# Reshaping a nanobody's interface with ZapA

The starting design is a 126-residue nanobody (VHH) that rests two loops, CDR1 and CDR3, against a mostly helical surface of the cell division protein ZapA from Synergistota.

Target sequence: MTSSLRDVTIKVGRSVYHVRTSLDDESLLRVTTLMAEFTGELEHTLDQEKILLLLCLQLGWTLERIRSKIDGISEELEEQ

Starting nanobody: QVQLQESGGGLVQAGGSLRLSCAASGNYFEINAMGWYRQAPGKERELVASITSDGSTNYADSVKGRFTISRDNAKNTVYLQMNSLKPEDTAVYYCAALPPVTLEDSDGRSVYALYWGQGTQVTVSS

Structure prediction before any mutation:
Amino acid sequence: MTSSLRDVTIKVGRSVYHVRTSLDDESLLRVTTLMAEFTGELEHTLDQEKILLLLCLQLGWTLERIRSKIDGISEELEEQ
Amino acid sequence: QVQLQESGGGLVQAGGSLRLSCAASGNYFEINAMGWYRQAPGKERELVASITSDGSTNYADSVKGRFTISRDNAKNTVYLQMNSLKPEDTAVYYCAALPPVTLEDSDGRSVYALYWGQGTQVTVSS
């Protein structure tokens, strides 16, 4: 499937979203699985806006931790 | 899918000690805050102790000085050491995986978590 957009359905927390994407099935599965892990059981207790906010914060924090580890590895390689 | 499994509950006399363990499955344990909650019959579930990914701890006033939360990221496990137990500590104790931040203005619910364990009973006899 070359560069064409396709319609998919994504559940995040309480809501289902219809989006168009060029992500392949494997990439889409990985992204949605990660989002489901970071939202967990929040749909039983919080409204959707709060669920999305917490998801964004968790993704941002995780990305920052990954960047920090990468910076540490780069520093170690430069010292060799 | 994250799963949390508690162990170490049981019956103990007042003044005694118990250590609860919570084993977490999944790849993201080290980034989560973790918490222990408890629920006595007829009461709301309440926070007992929490620990951030970097080891900062928080305790309910009713357990300060008696309970200690700790984590072992290599084993994906969080612990609750409970000393000087009292009959009012009797409850089902739940392990929880927590978001890294807490929203002040939640939708009126006082307790939420990403994941909960099934709970372990702690009974303190007088």

Numbering runs sequentially along each chain rather than following an antibody scheme. In CDR1, binder Y28 and I31 share target F38, while binder E30 forms a salt bridge with target K69. In CDR3, binder P99, P100, V101 and L103 cover the target helix from K50 to W61. Binder D107, Y112, L114 and Y115 lie along target residues E37 to L46.

All structures and binding outcomes here are computed, not measured. Each variant is made from, and compared with, the best design so far, called the template.

## V101M and D107Y

Which binds ZapA more strongly, the V101M/D107Y variant or the template?

Result: Neither; they are predicted to be equivalent.

In the template, binder V101 touches target L57 and binder D107 touches target L46. The variant cannot be placed reliably, so what the larger side chains do is unclear. Neither change is kept.

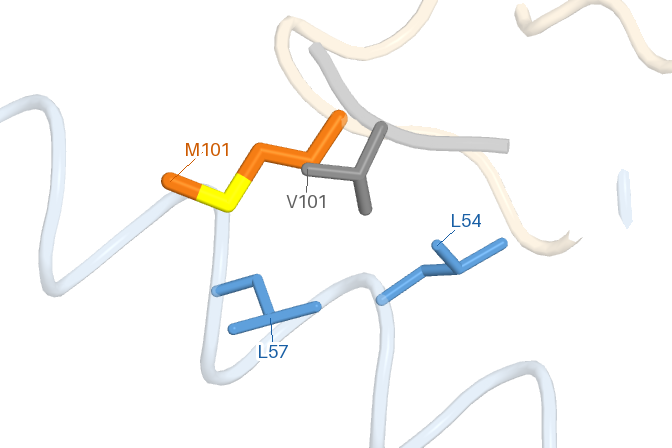
V101M is shown with the old side chain in gray, the new one in orange, and target L54 and L57 in blue. Dashes in these pictures mark polar contacts in a single prediction; the text counts only contacts that most of the models share.

## N32H and Y112E

Do N32H and Y112E weaken or strengthen binding?

Result: Neither; predicted binding holds steady.

Binder N32 only grazes target Q58, whereas histidine rests on target F38. Binder V2, N27 and Y28 also gain contacts with target E37. However, glutamate at 112 gives up the tyrosine's packing on target T45 and L46. Gains and losses may cancel, and the template stays.

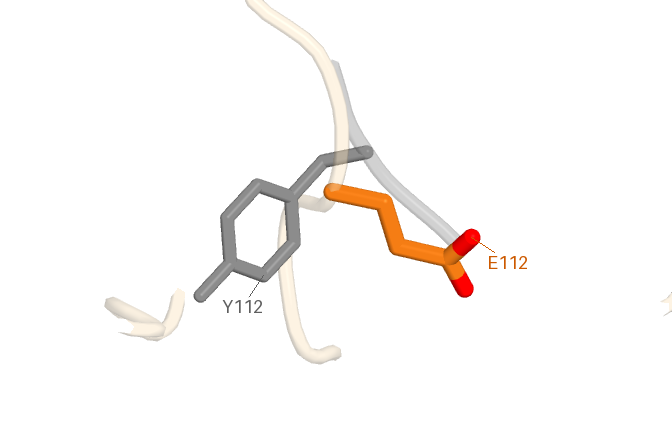
Y112E is shown with the old binder laid onto the new pose and no target residue close enough to draw.

## P100E

If we introduce P100E, should we expect the binder to improve?

Result: No, expect no meaningful change.

Binder P100 lies against target Q58 and W61. Glutamate retains the W61 contact and adds a backbone hydrogen bond to Q58. Elsewhere, new contacts with target E37 accompany lost packing on target F38, T39 and K50, perhaps an even trade. The template stands.

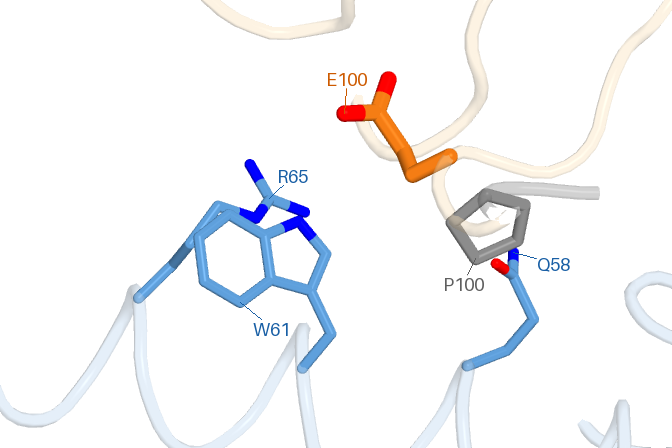
P100E is shown with target Q58, W61 and R65.

## I31E and L103D

Which binds more strongly, the I31E/L103D variant or the template?

Result: The template is predicted to bind more strongly, and it stays.

Binder I31 sits on target F38, and binder L103 on target K50, L53 and L54. Both changes put a charge where a nonpolar side chain packs. Either could be costly, and the variant has no dependable pose to help separate them.

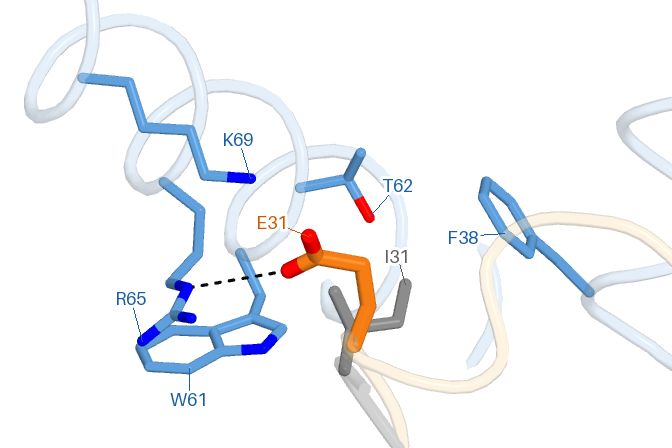
I31E is shown with target F38, W61, T62, R65 and K69.

## P100K

Does P100K weaken or strengthen binding?

Result: It weakens predicted binding and is dropped.

The proline's contacts with target Q58 and W61 give way to an uncertain pose. Since glutamate is tolerated here, losing proline is unlikely to be the whole cause. Lysine's positive charge may be unwelcome near target R65.

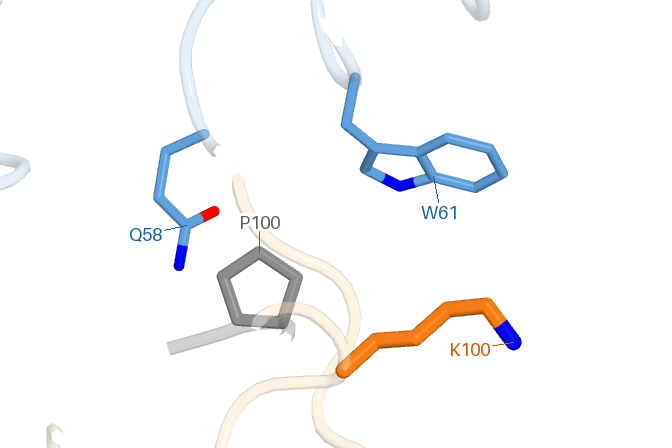
P100K is shown with target Q58 and W61.

## V101M and A113H

Should we expect V101M with A113H to improve the binder?

Result: No, expect a decline.

Binder V101 meets target L57, while binder A113 just brushes target E41 and L42. The new contacts cannot be resolved. V101M is tolerated alongside D107Y, so suspicion falls on the histidine, although this pair does not isolate it. Both changes are set aside.

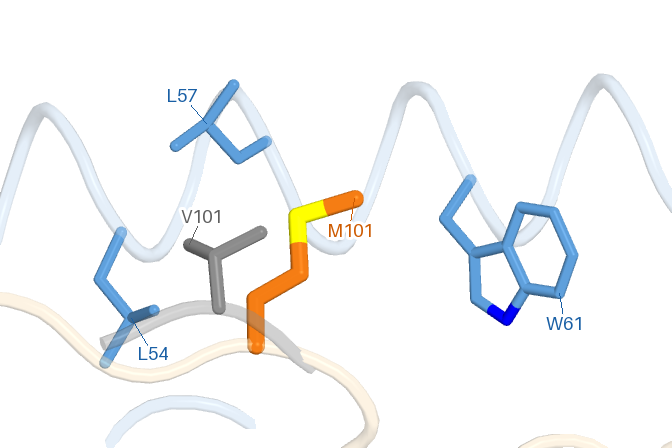
V101M is shown with target L54, L57 and W61.

## I31D and A113K

Rank I31D/A113K against the template: which binds more strongly?

Result: The template does, according to the prediction.

Aspartate replaces the isoleucine on target F38, and a long, charged lysine replaces the small alanine beside target E41 and L42. Without a trustworthy pose, the contacts cannot assign the loss to either change. The template is retained.

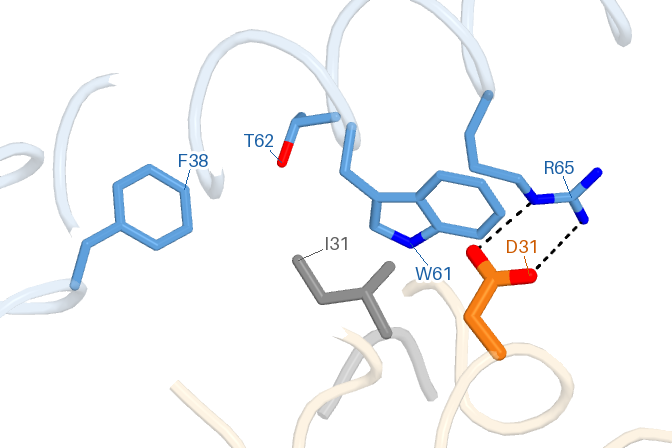
I31D is shown with target F38, W61, T62 and R65.

## P99R and L114A

Do P99R and L114A weaken or strengthen binding?

Result: They weaken modelled binding and are discarded.

Binder P99 rests on target L54. Binder L114 packs against target T39, L42 and Q58, and its backbone hydrogen-bonds to that of target E41. Arginine could disturb the loop's shape, and alanine offers less packing surface, but the variant's placement is too uncertain to confirm either idea.

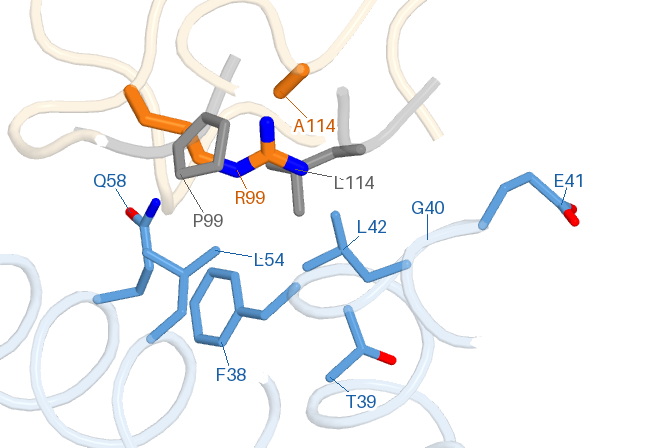
P99R and L114A are shown with target F38 through L42, L54 and Q58.

## Y28R

If we introduce Y28R, should we expect an improvement?

Result: No, expect about the same binding.

Binder Y28 spreads across target L34, E37 and F38. Arginine exchanges that packing for a salt bridge with E37, while binder Y112 and Y115 lose packing on target T45 and E37, respectively. The charge pair plausibly compensates for these losses without exceeding them. The template keeps tyrosine.

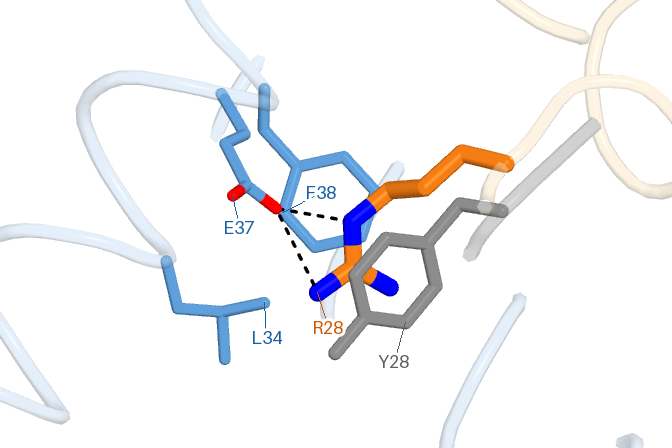
Y28R is shown with target L34, E37 and F38.

## I31L and Y115M

Which binds more strongly, the I31L/Y115M variant or the template?

Result: Neither; they look equivalent in the model.

Leucine at 31 keeps target F38 and also reaches target T62. Methionine at 115 touches target E41 but lacks the tyrosine's hydrogen bond to the target E37 backbone and its packing on E37 and G40. Binder V2 and N27 pick up E37 contacts, which may compensate. Neither change advances.

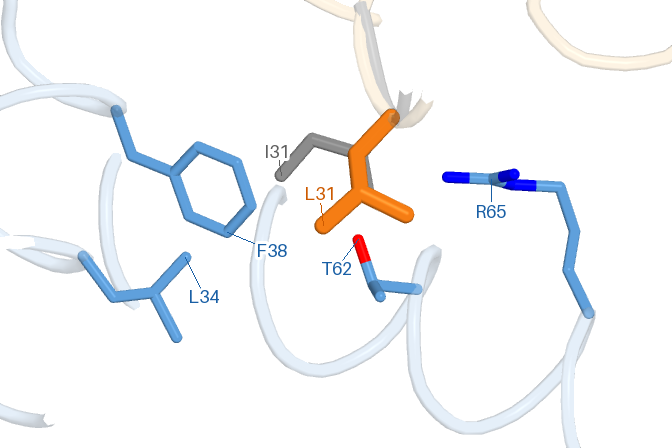
I31L is shown with target L34, F38, T62 and R65, with the old binder laid onto the new pose.

## V101D and L114I

Do V101D and L114I weaken or strengthen binding?

Result: They weaken it in the prediction, so the template stays.

Aspartate brings a charge to the position facing nonpolar target L57. Isoleucine branches closer to the backbone than leucine and might fit differently against target T39, L42 and Q58. No reliable pose emerges, so both explanations remain tentative.

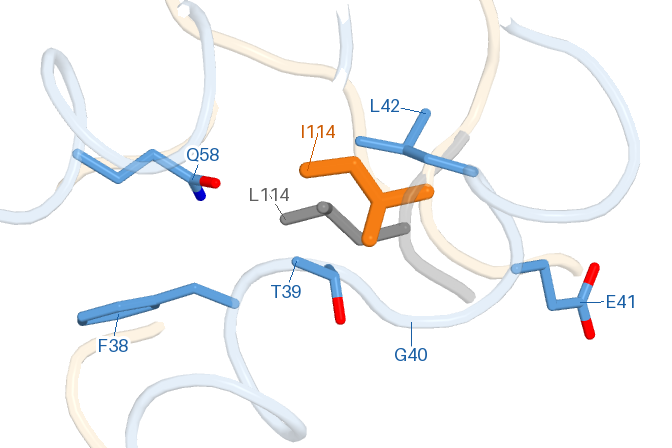
L114I is shown with target F38 through L42 and Q58.

## D105S and D107E

Should we expect D105S with D107E to improve the binder?

Result: No, expect little difference.

Binder D105 skims target K50, and binder D107 touches target L46. Neither replacement holds a lasting contact, suggesting that these positions contribute little. Elsewhere, binder N32 gains a hydrogen bond to target Q58, while binder Y112 leaves target T45. The template is unchanged.

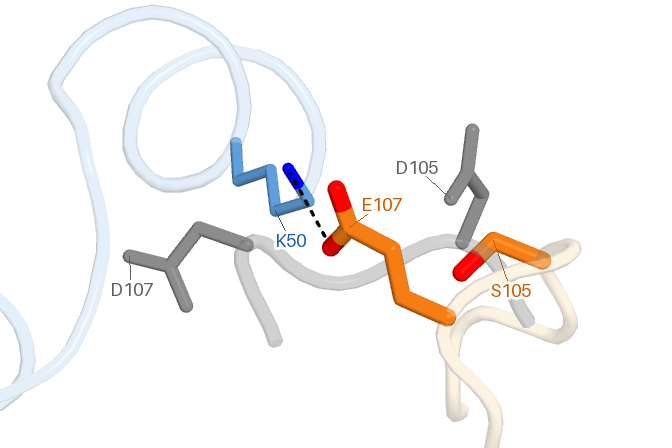
D105S and D107E are shown with target K50, with the old binder laid onto the new pose.

## Y28F and L114S

Rank Y28F/L114S against the template: which binds more strongly?

Result: Neither; their computed binding is similar, and the template stays.

Phenylalanine at 28 retains only the contact with target F38. Serine at 114 loses the leucine's packing but preserves the backbone hydrogen bond to target E41. That bond may matter more than the side chain, though new contacts from binder I31 to target W61 and binder P99 to target L42 could also compensate.

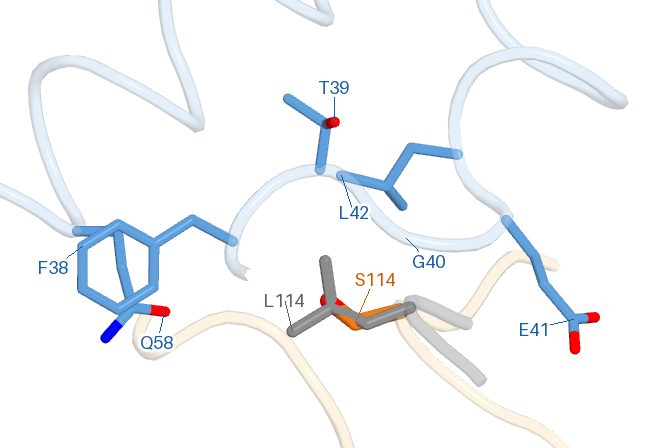
L114S is shown with target F38 through L42 and Q58.

## A113H

Does A113H alone weaken or strengthen binding?

Result: It weakens predicted binding and is not kept.

Binder A113 makes only glancing contact with target E41 and L42, yet histidine leaves the complex without a clear pose. There may be little room beside the backbone pairing of binder L114 and target E41. This change could also account for the decline with V101M/A113H.

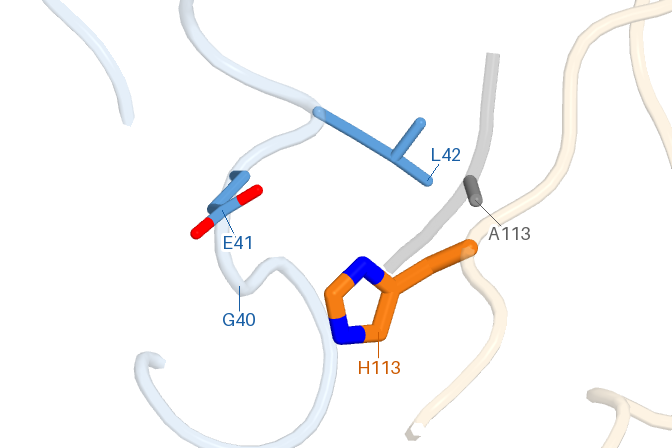
A113H is shown with target G40, E41 and L42.

## L103Y

If we introduce L103Y, should we expect the binder to improve?

Result: No, expect weaker binding.

Binder L103 nestles against target K50, L53 and L54, while tyrosine cannot be placed with confidence. This patch may prefer a compact aliphatic side chain to a large ring with a polar tip, a preference also consistent with the decline of I31E/L103D. Leucine stays.

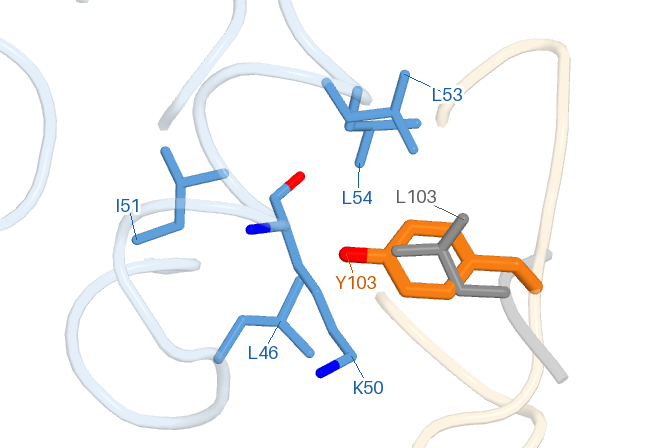
L103Y is shown with target L46, K50, I51, L53 and L54.

## P99V and A113P

Which binds more strongly, the P99V/A113P variant or the template?

Result: The template has the stronger predicted binding and is retained.

One proline is removed from beside target L54, and another is introduced near target E41 and L42. Because proline restricts the backbone, either change could reshape CDR3. The uncertain pose leaves the cause open.

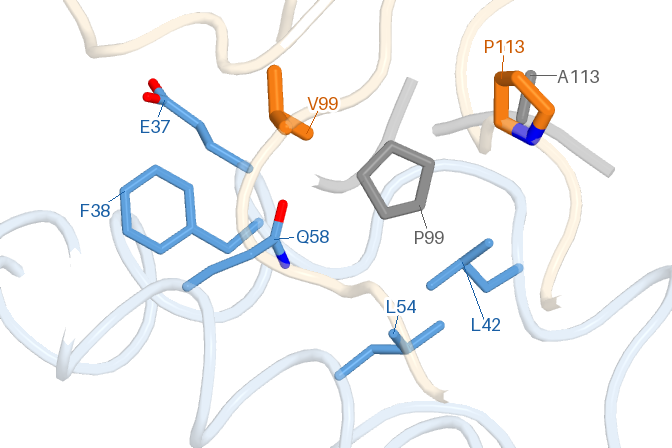
P99V and A113P are shown with target E37, F38, L42, L54 and Q58, with the variant laid onto the earlier design's pose.

## I31D and P100E

Do I31D and P100E weaken or strengthen binding?

Result: They strengthen predicted binding, and this variant becomes the template.

Where isoleucine leans on target F38, binder D31 forms a salt bridge with target R65, touches T62 and makes backbone hydrogen bonds to Q58 and W61. Binder E100 again packs against target W61 and makes a backbone hydrogen bond to Q58. Binder V2, N27 and Y28 add contacts with target E37.

P100E alone is neutral, so I31D appears to make the difference, probably by pairing with the arginine. Whether it needs E100 is unknown. The earlier decline of I31D/A113K now points toward the lysine.

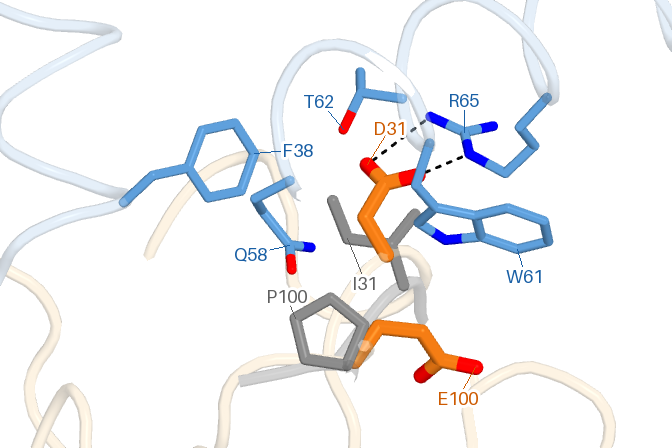
I31D and P100E are shown with target F38, Q58, W61, T62 and R65.

## Y115W

If we introduce Y115W, should we expect the binder to improve?

Result: Yes, an improvement is expected, and the change is carried forward.

In the current template, binder Y115 hydrogen-bonds to the backbone of target A36 and E37 and lies over E37 and G40. Tryptophan keeps all of these except the A36 bond and extends onto target E41. Its broader ring probably helps by covering more surface while still donating a hydrogen bond. Meanwhile, binder Y112 reaches target L54, and binder Y28 loses its backbone bond to target E37.

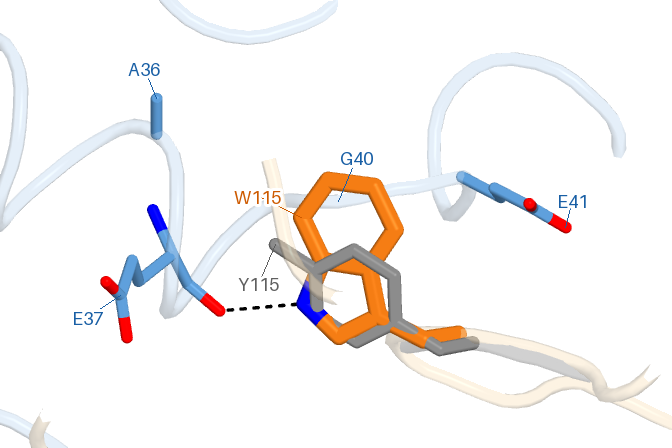
Y115W is shown with target A36, E37, G40 and E41.

## N32Y and V101F

Which binds more strongly, the N32Y/V101F variant or the template?

Result: The variant is predicted to be stronger and becomes the template.

Binder N32 hydrogen-bonds to target Q58, whereas tyrosine bonds to target E37 and packs against E37 and F38. Phenylalanine at 101 keeps the valine's contact with target L57 and adds target W61. Binder Y28 and D31 gain contacts with target T62, while binder N27 loses its backbone bond to target E37 and binder Y112 leaves target L54.

Both new rings meet aromatic target residues, a plausible source of the gain, but neither can be credited separately.

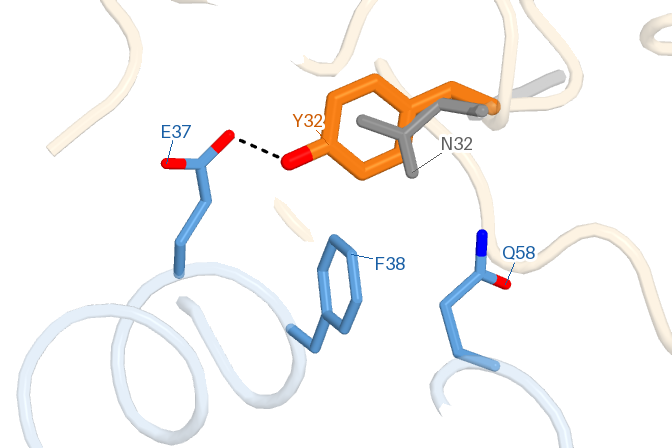
N32Y is shown with target E37, F38 and Q58.

## The resulting design

The best design overall combines I31D, N32Y, P100E, V101F and Y115W. It is predicted to bind far better than the starting nanobody, and its interface is modelled with confidence.

Final nanobody: QVQLQESGGGLVQAGGSLRLSCAASGNYFEDYAMGWYRQAPGKERELVASITSDGSTNYADSVKGRFTISRDNAKNTVYLQMNSLKPEDTAVYYCAALPEFTLEDSDGRSVYALWWGQGTQVTVSS

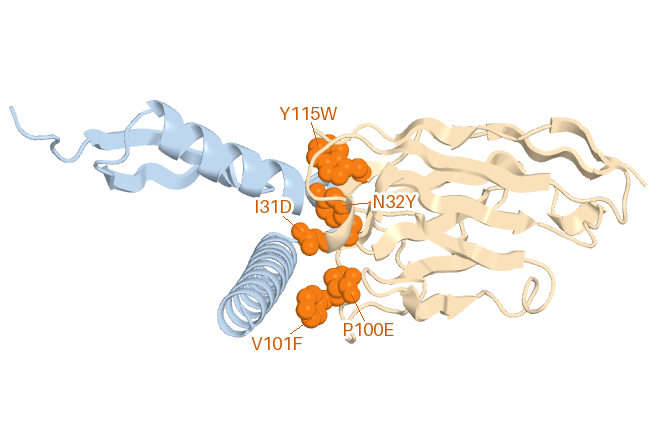
The whole final complex is shown with the target in pale blue, the binder in pale orange, and the side chains that differ from the start as orange spheres.

## What ZapA wants from a binder

Around target W61, R65 and K69, the predictions favor an acidic binder surface. Binder E30 and D31 supply the salt bridges, and position 100 accepts glutamate or proline but fares worse with lysine.

They also favor well-placed aromatic rings. Binder W115 over target E37, G40 and E41 helps as a single change. Binder Y32 on target E37 and F38, and binder F101 on target L57 and W61, are supported as a pair.

The favored CDR3 keeps P99 and L103 against target L54, a small alanine at 113, and the backbone bond from position 114 to target E41. Binder positions 28, 105 and 107 appear more forgiving.

The predictions argue against lysine at 100, tyrosine at 103 and histidine at 113. Aspartate at 101 or 103, lysine or proline at 113, and replacements for P99 also merit caution, although their declines appear only alongside other changes.